The starting design is a nanobody directed at a Pseudomonadaceae HigB family toxin, part of a type II toxin-antitoxin system.

Target: MRLLGRDKLLPLKGKSEQIDKWISSWVSEIANANWKSPDELIEQYPSAQKVKEGHFSFCVCSSRYFIELTIAFAQGIAIITAPIKKL

Starting nanobody: QVQLVESGGGSVQAGGSLRLSCAASGYTLSSYRNGWFRQAPGKEREGVAALSSNGRYTYYADSVKGRFTVSLDNAKNTVYLQMNSLKPEDTALYYCAAGSLDTPYLRYPEFADYWGQGTQVTVSA

The two are predicted to dock like this:
Amino acid sequence: MRLLGRDKLLPLKGKSEQIDKWISSWVSEIANANWKSPDELIEQYPSAQKVKEGHFSFCVCSSRYFIELTIAFAQGIAIITAPIKKL
Amino acid sequence: QVQLVESGGGSVQAGGSLRLSCAASGYTLSSYRNGWFRQAPGKEREGVAALSSNGRYTYYADSVKGRFTVSLDNAKNTVYLQMNSLKPEDTALYYCAAGSLDTPYLRYPEFADYWGQGTQVTVSA
């Protein structure tokens, strides 16, 4: 996937070493992926939550932070929209 | 009970090849993240290669990219590491590892839940 919006991850940088390492690995996996459908994404990330059509939420390192990803599967583009803290 | 058993280590001259195997038991490969790590004397354990949960996507450390290939065989419940064009700096104890599907690629040892005992790879100049 062509991964856009990586600058949206800046608020999470430096919160902890574990979060930084988790995000680094996550970015690498998304950038290398070639998902053709939502089913392929969920097969690779069973814990990802589909928020709505084309929008997925990922829990960062079992933390209160989530990353939201908007995916255009036909174009092979993934866009980070914002990190979300849930209470 | 989860067990990981590495094999295929040994001594080889620079430029040579080795194939490591990691036989997994007590779990199905697709239920975990799988990857390979190595530890050279006096250094921290580092991620070498990793697989996505379905085995379709791979990660490689920059130092091994283009030379190493990670793969799996679900029927044999076994993970492989093909190491080509070996260099003296590849000398290390090699470990296979498994971690939660909630984590992305196994690049860092703190995200692995299970480890093998390691197999030694020695590359002489």

Numbering is sequential along each chain, without antibody conventions. The binder's CDR3 lies along the target helix bearing K21, W22 and S25 and reaches the target loop at P46 and S47. CDR2 sits beside target E43 and Q44, while R33 in CDR1 forms a salt bridge with target E29. All structures and binding effects here are computed estimates, untested by experiment.

## Design 1

What is the net effect on binding of N54T+Y59R+L101I+E110V?

Prediction: a net gain, so this becomes the working design.

In CDR2, T54 adds a hydrogen bond to target E43. Where Y59 only grazed target S28, R59 hydrogen-bonds to its side chain and backbone and rests against target N32. In CDR3, I101 still meets target P46, while V110 trades a salt bridge with target K21 for contact with Q18. The new hydrogen bonds may help, but no single replacement can be credited.

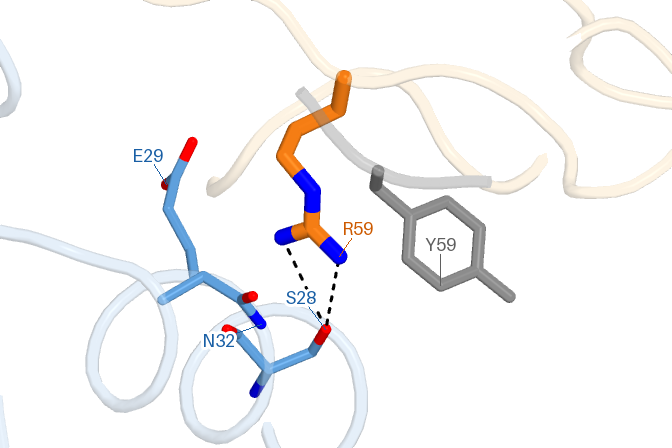
Y59R near target S28, E29 and N32, with the old side chain gray, the new one orange and target residues blue. In every panel, a dashed line is a polar contact in that particular model; only those that persist from model to model count as bonds in the text.

## Design 2

Is Y57S deleterious to binding?

Prediction: yes, severely.

The CDR2 tyrosine lies against target E43 and Q44, whereas serine scarcely reaches Q44. Binder R56 also loses its salt bridge to target E40, suggesting that the ring supports its neighbor too.

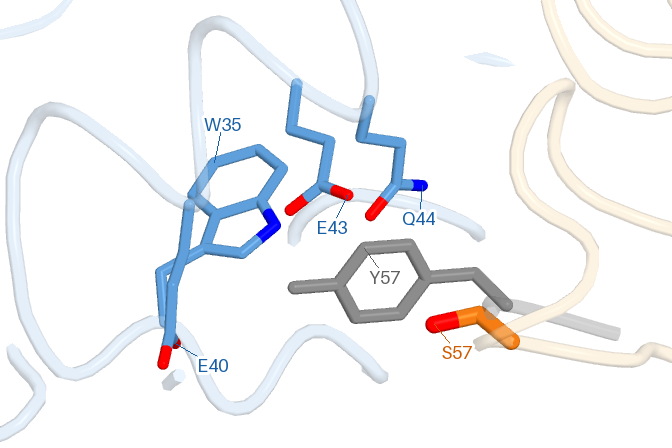
Y57S with target W35, E40, E43 and Q44.

## Design 3

Does the D102E variant bind less well than the working design?

Prediction: no, it binds better, and is carried forward.

Aspartate hydrogen-bonds to target S47. Glutamate instead leans on S47 and hydrogen-bonds to target S62. The charge is unchanged, so the extra reach probably suits these loops.

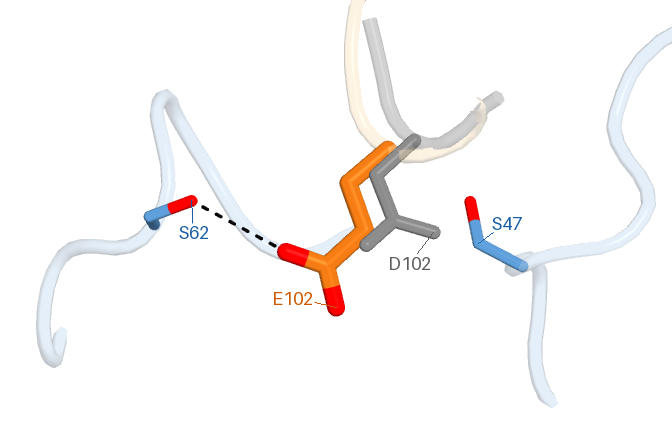
D102E with target S47 and S62.

## Design 4

Does E102D+T103R+Y105L+V110E disrupt association with the target?

Prediction: yes, association is weakened.

D102 gives up target S62 for hydrogen bonds to S47 and W22. R103 settles against target W22, and E110 pairs with target K21. L105, however, loses the tyrosine's contact with target S25 and its backbone hydrogen bond to E29. Undoing D102E plausibly contributes, though the effects cannot be separated.

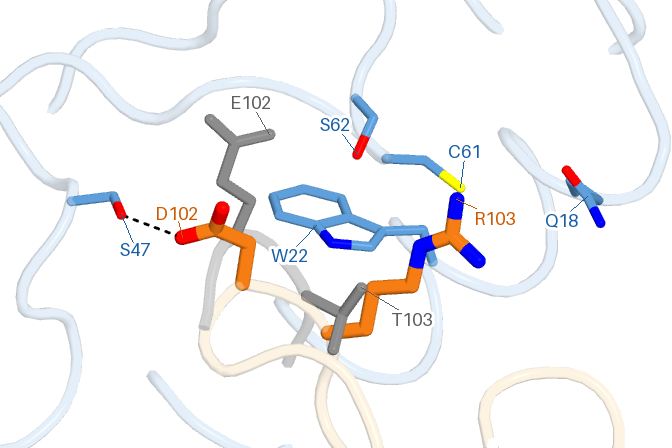
E102D and T103R with target Q18, W22, S47, C61 and S62.

## Design 5

What is the net effect of S53T on binding?

Prediction: essentially none, and S53 stays.

Both side chains merely brush target E43 and P46, so the added methyl group seems to find little to do.

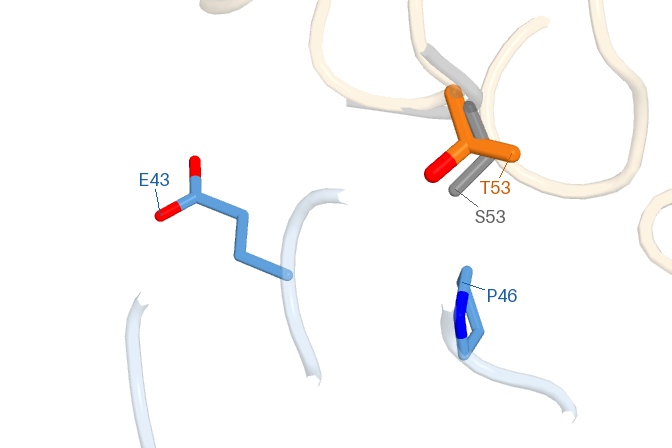
S53T with target E43 and P46.

## Design 6

Is I101L deleterious to binding?

Prediction: no, it is advantageous, and the restored leucine joins the working design.

Both isomers touch target P46, but L101 adds a backbone hydrogen bond to target S47, while binder R33 loses one to target Q44. Leucine branches farther from the backbone, which may let the loop settle more comfortably. A successful group of replacements can evidently hide an unhelpful member.

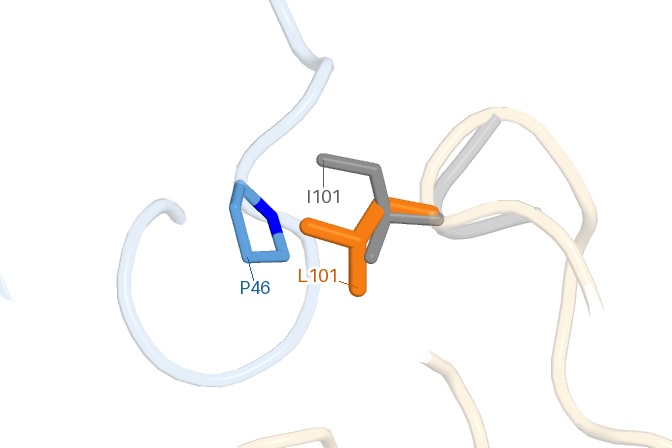
I101L with target P46.

## Design 7

Does the V110E variant bind less well than the working design?

Prediction: no, about as well, and V110 is kept.

Glutamate exchanges valine's contact with target Q18 for a salt bridge to K21. Charged groups must shed water to pair, which may cancel the benefit.

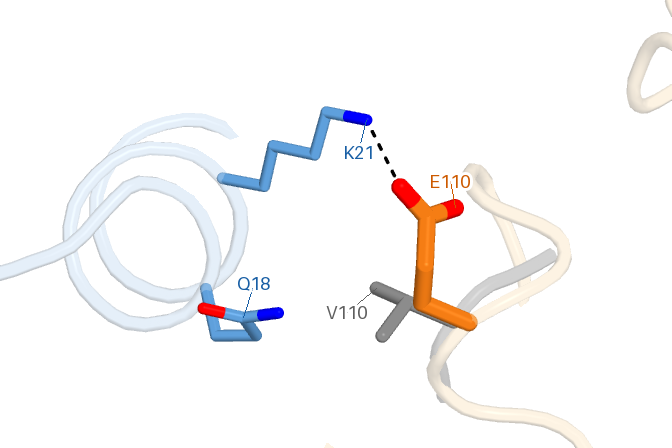
V110E with target Q18 and K21.

## Design 8

Does Y108N disrupt association?

Prediction: yes, greatly.

The CDR3 tyrosine rests against target K21, which asparagine hardly reaches. A broad ring probably suits lysine's long hydrocarbon stem. Farther away, binder R33 and R56 lose their salt bridges, and R59 takes over target E29.

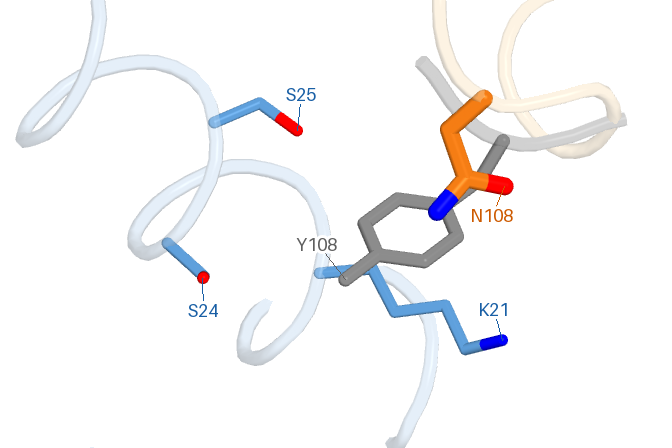
Y108N with target K21, S24 and S25.

## Design 9

What is the net effect of S52D on binding?

Prediction: a net loss.

Either residue only skims target E43 and Q44, but aspartate brings negative charge near an acidic patch. Repulsion could explain why binder T54 loses its hydrogen bond to target E43, and binder R56 its salt bridge to target E40.

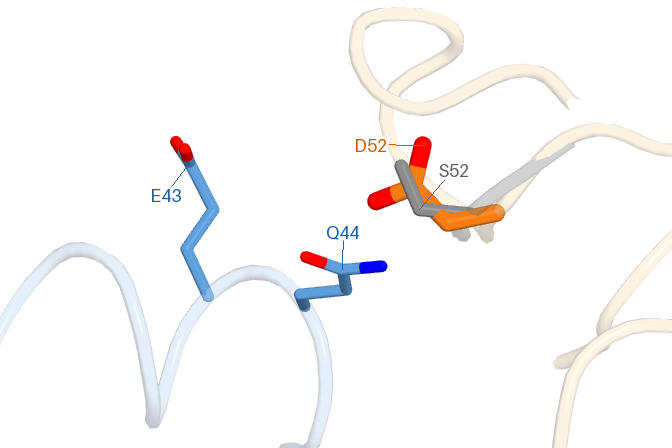
S52D with target E43 and Q44.

## Design 10

Is F111L deleterious to binding?

Prediction: yes, deleterious.

Leucine touches target K21 and W22 just as phenylalanine does, so these contacts do not explain the result. The larger, flat ring may simply fit better.

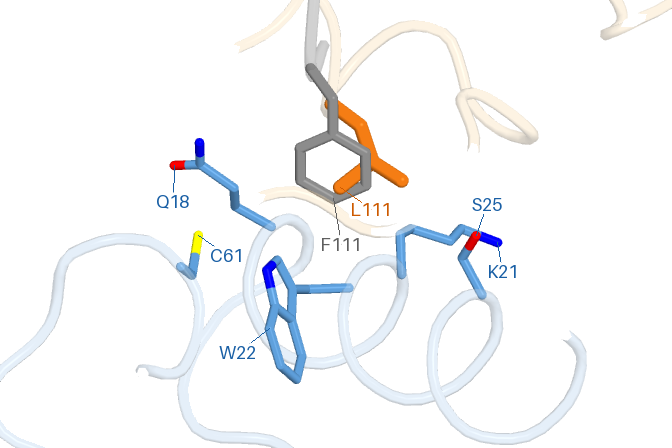
F111L with target Q18, K21, W22, S25 and C61.

## Design 11

Does the P104L variant bind less well than the working design?

Prediction: yes, far less well.

Proline nestles against target W22, S25 and W26. With leucine, the binder cannot be placed reliably, so its contacts are unknown. Proline's compact ring may both fit this spot and hold CDR3 in shape.

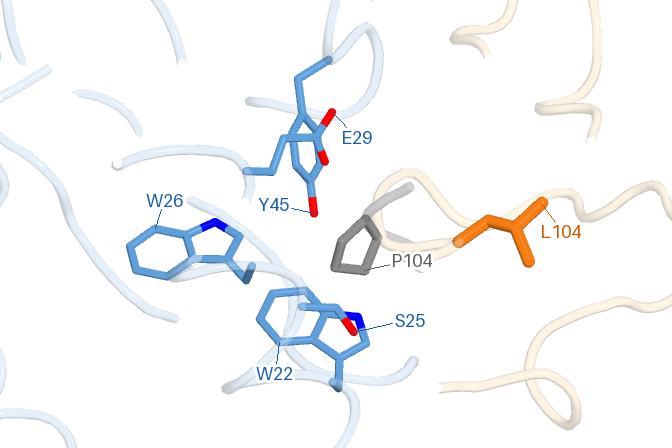
P104L laid onto the working design's pose, with target W22, S25, W26, E29 and Y45.

## Design 12

Does T54I disrupt association?

Prediction: yes, strongly.

Isoleucine still touches target E43 but lacks the hydroxyl that hydrogen-bonds to it. Covering a carboxylate without offering a polar partner is probably costly. Binder R33 also loses its salt bridge to target E29.

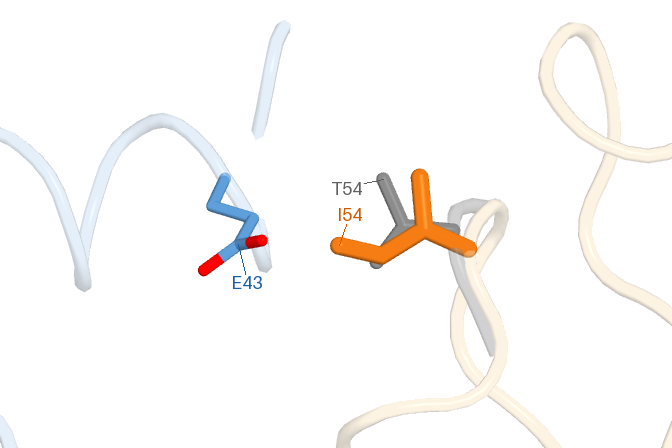
T54I with target E43.

## Design 13

What is the net effect of Y108Q on binding?

Prediction: a large net loss.

Glutamine leaves target K21 and only grazes S25, and the salt bridges rearrange as with asparagine. A longer amide thus appears no better a substitute for the ring.

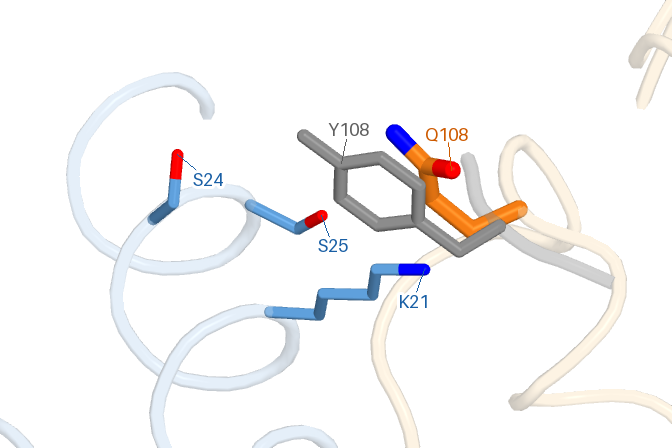
Y108Q with target K21, S24 and S25.

## Design 14

Is S53Y+Y57Q+P104G+Y105G deleterious to binding?

Prediction: yes, highly.

Y53 gains fuller contact with target E43 and P46, and Q57 hydrogen-bonds to the target backbone at E40 and Q44. But G104 abandons target W22, S25 and W26 for a backbone hydrogen bond to Q44, and G105 scarcely meets target E29. Adjacent glycines may leave CDR3 too flexible, though no replacement can be singled out.

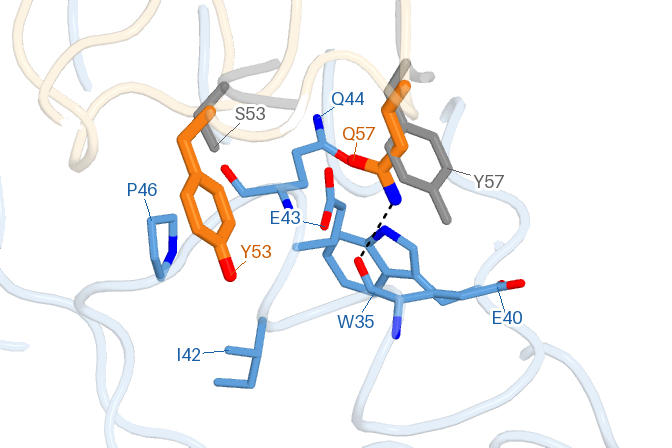
Y57Q and S53Y with target W35, E40, I42, E43, Q44 and P46.

## Design 15

Does the R107I variant bind less well than the working design?

Prediction: yes, less well.

Isoleucine keeps arginine's contact with target S25 but cannot reproduce its hydrogen bond to target S24. This polar stretch of helix seems to prefer a donor.

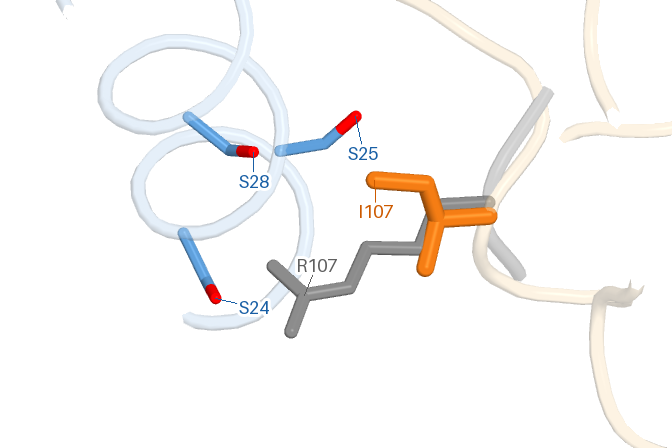
R107I with target S24, S25 and S28.

## Design 16

Does R33I disrupt association?

Prediction: yes, severely.

The salt bridge to target E29 disappears, and isoleucine finds no lasting contact. Binder R59 pairs with E29 instead but lets go of target N32 and the S28 backbone, apparently a poor exchange.

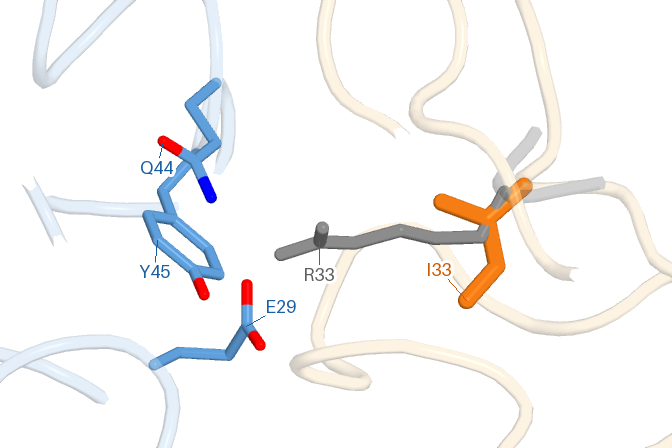
R33I with target E29, Q44 and Y45.

## Design 17

What is the net effect of Y57D on binding?

Prediction: a large net loss.

Aspartate gives up the ring's hold on target E43 and Q44, only brushing W35 and Q44. Charge repulsion may contribute, but neutral serine also fares badly, pointing to the missing ring as the shared cause.

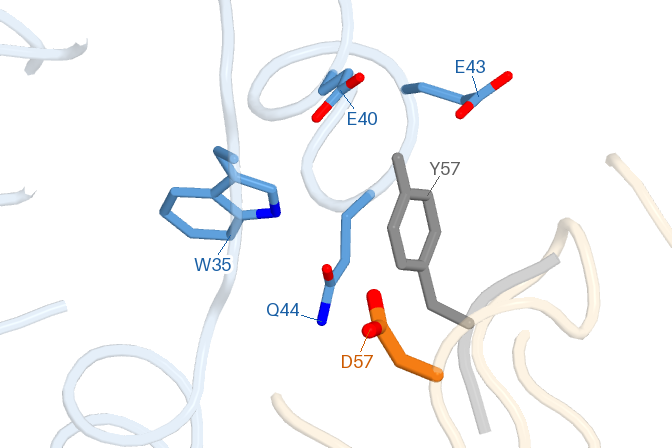
Y57D with target W35, E40, E43 and Q44.

## Design 18

Is S53G deleterious to binding?

Prediction: yes, deleterious.

Glycine loses serine's faint contact with target E43 and P46, and binder R33 loses its salt bridge. Since threonine is tolerated, having a side chain here may matter mainly for steadying CDR2.

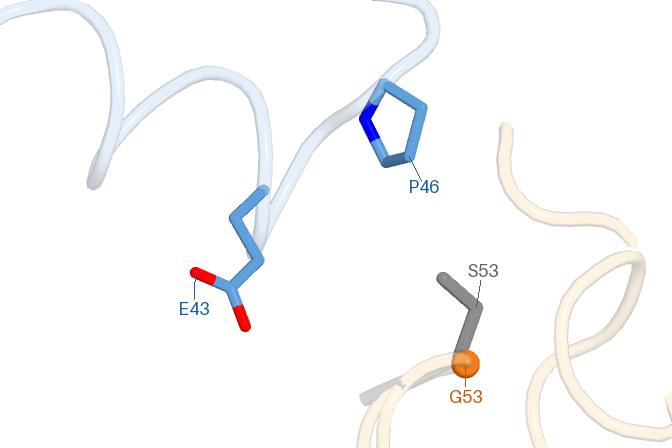
S53G with target E43 and P46.

## What the predictions favor

The best overall is design 6, which differs from the start by N54T+Y59R+D102E+E110V. Its interface is modeled with confidence, and it is predicted to bind far better than the starting design.

Final nanobody: QVQLVESGGGSVQAGGSLRLSCAASGYTLSSYRNGWFRQAPGKEREGVAALSSTGRYTRYADSVKGRFTVSLDNAKNTVYLQMNSLKPEDTALYYCAAGSLETPYLRYPVFADYWGQGTQVTVSA

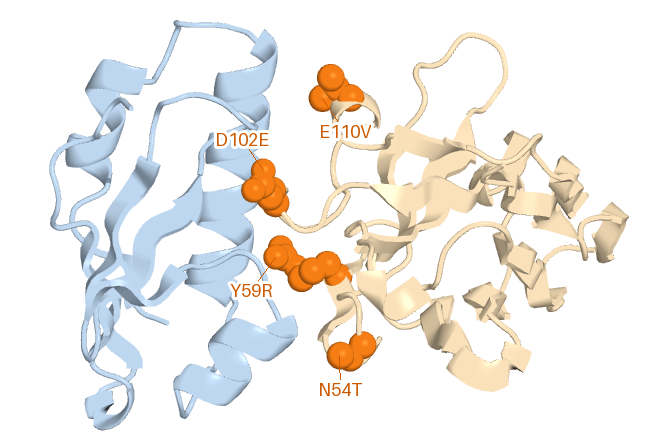
The whole final complex, with the target pale blue, the binder pale orange and side chains that differ from the start as orange spheres.

Along the target's K21 to W26 stretch, the predictions favor rings: binder P104 against W22 and W26, Y108 against K21, and F111 against K21 and W22. Binder R107 supplies a hydrogen bond to target S24. Binder Y105 and R59 also make close contacts nearby, though neither is tested alone.

The target's acidic side calls for positive charge and hydrogen-bond donors: binder R33 for E29, T54 for E43, and R56, never varied, for E40 and E43. Binder Y57 adds an aromatic face over target E43 and Q44. At the target's P46 and S47 loop, leucine is preferred to isoleucine at binder position 101, and glutamate to aspartate at 102.

Binder position 110 accepts valine or glutamate, and 53 serine or threonine. The predictions argue against removing the rings, placing aspartate at 52 or 57, using glycine at 53, or trading the polar side chains at 33, 54 and 107 for isoleucine.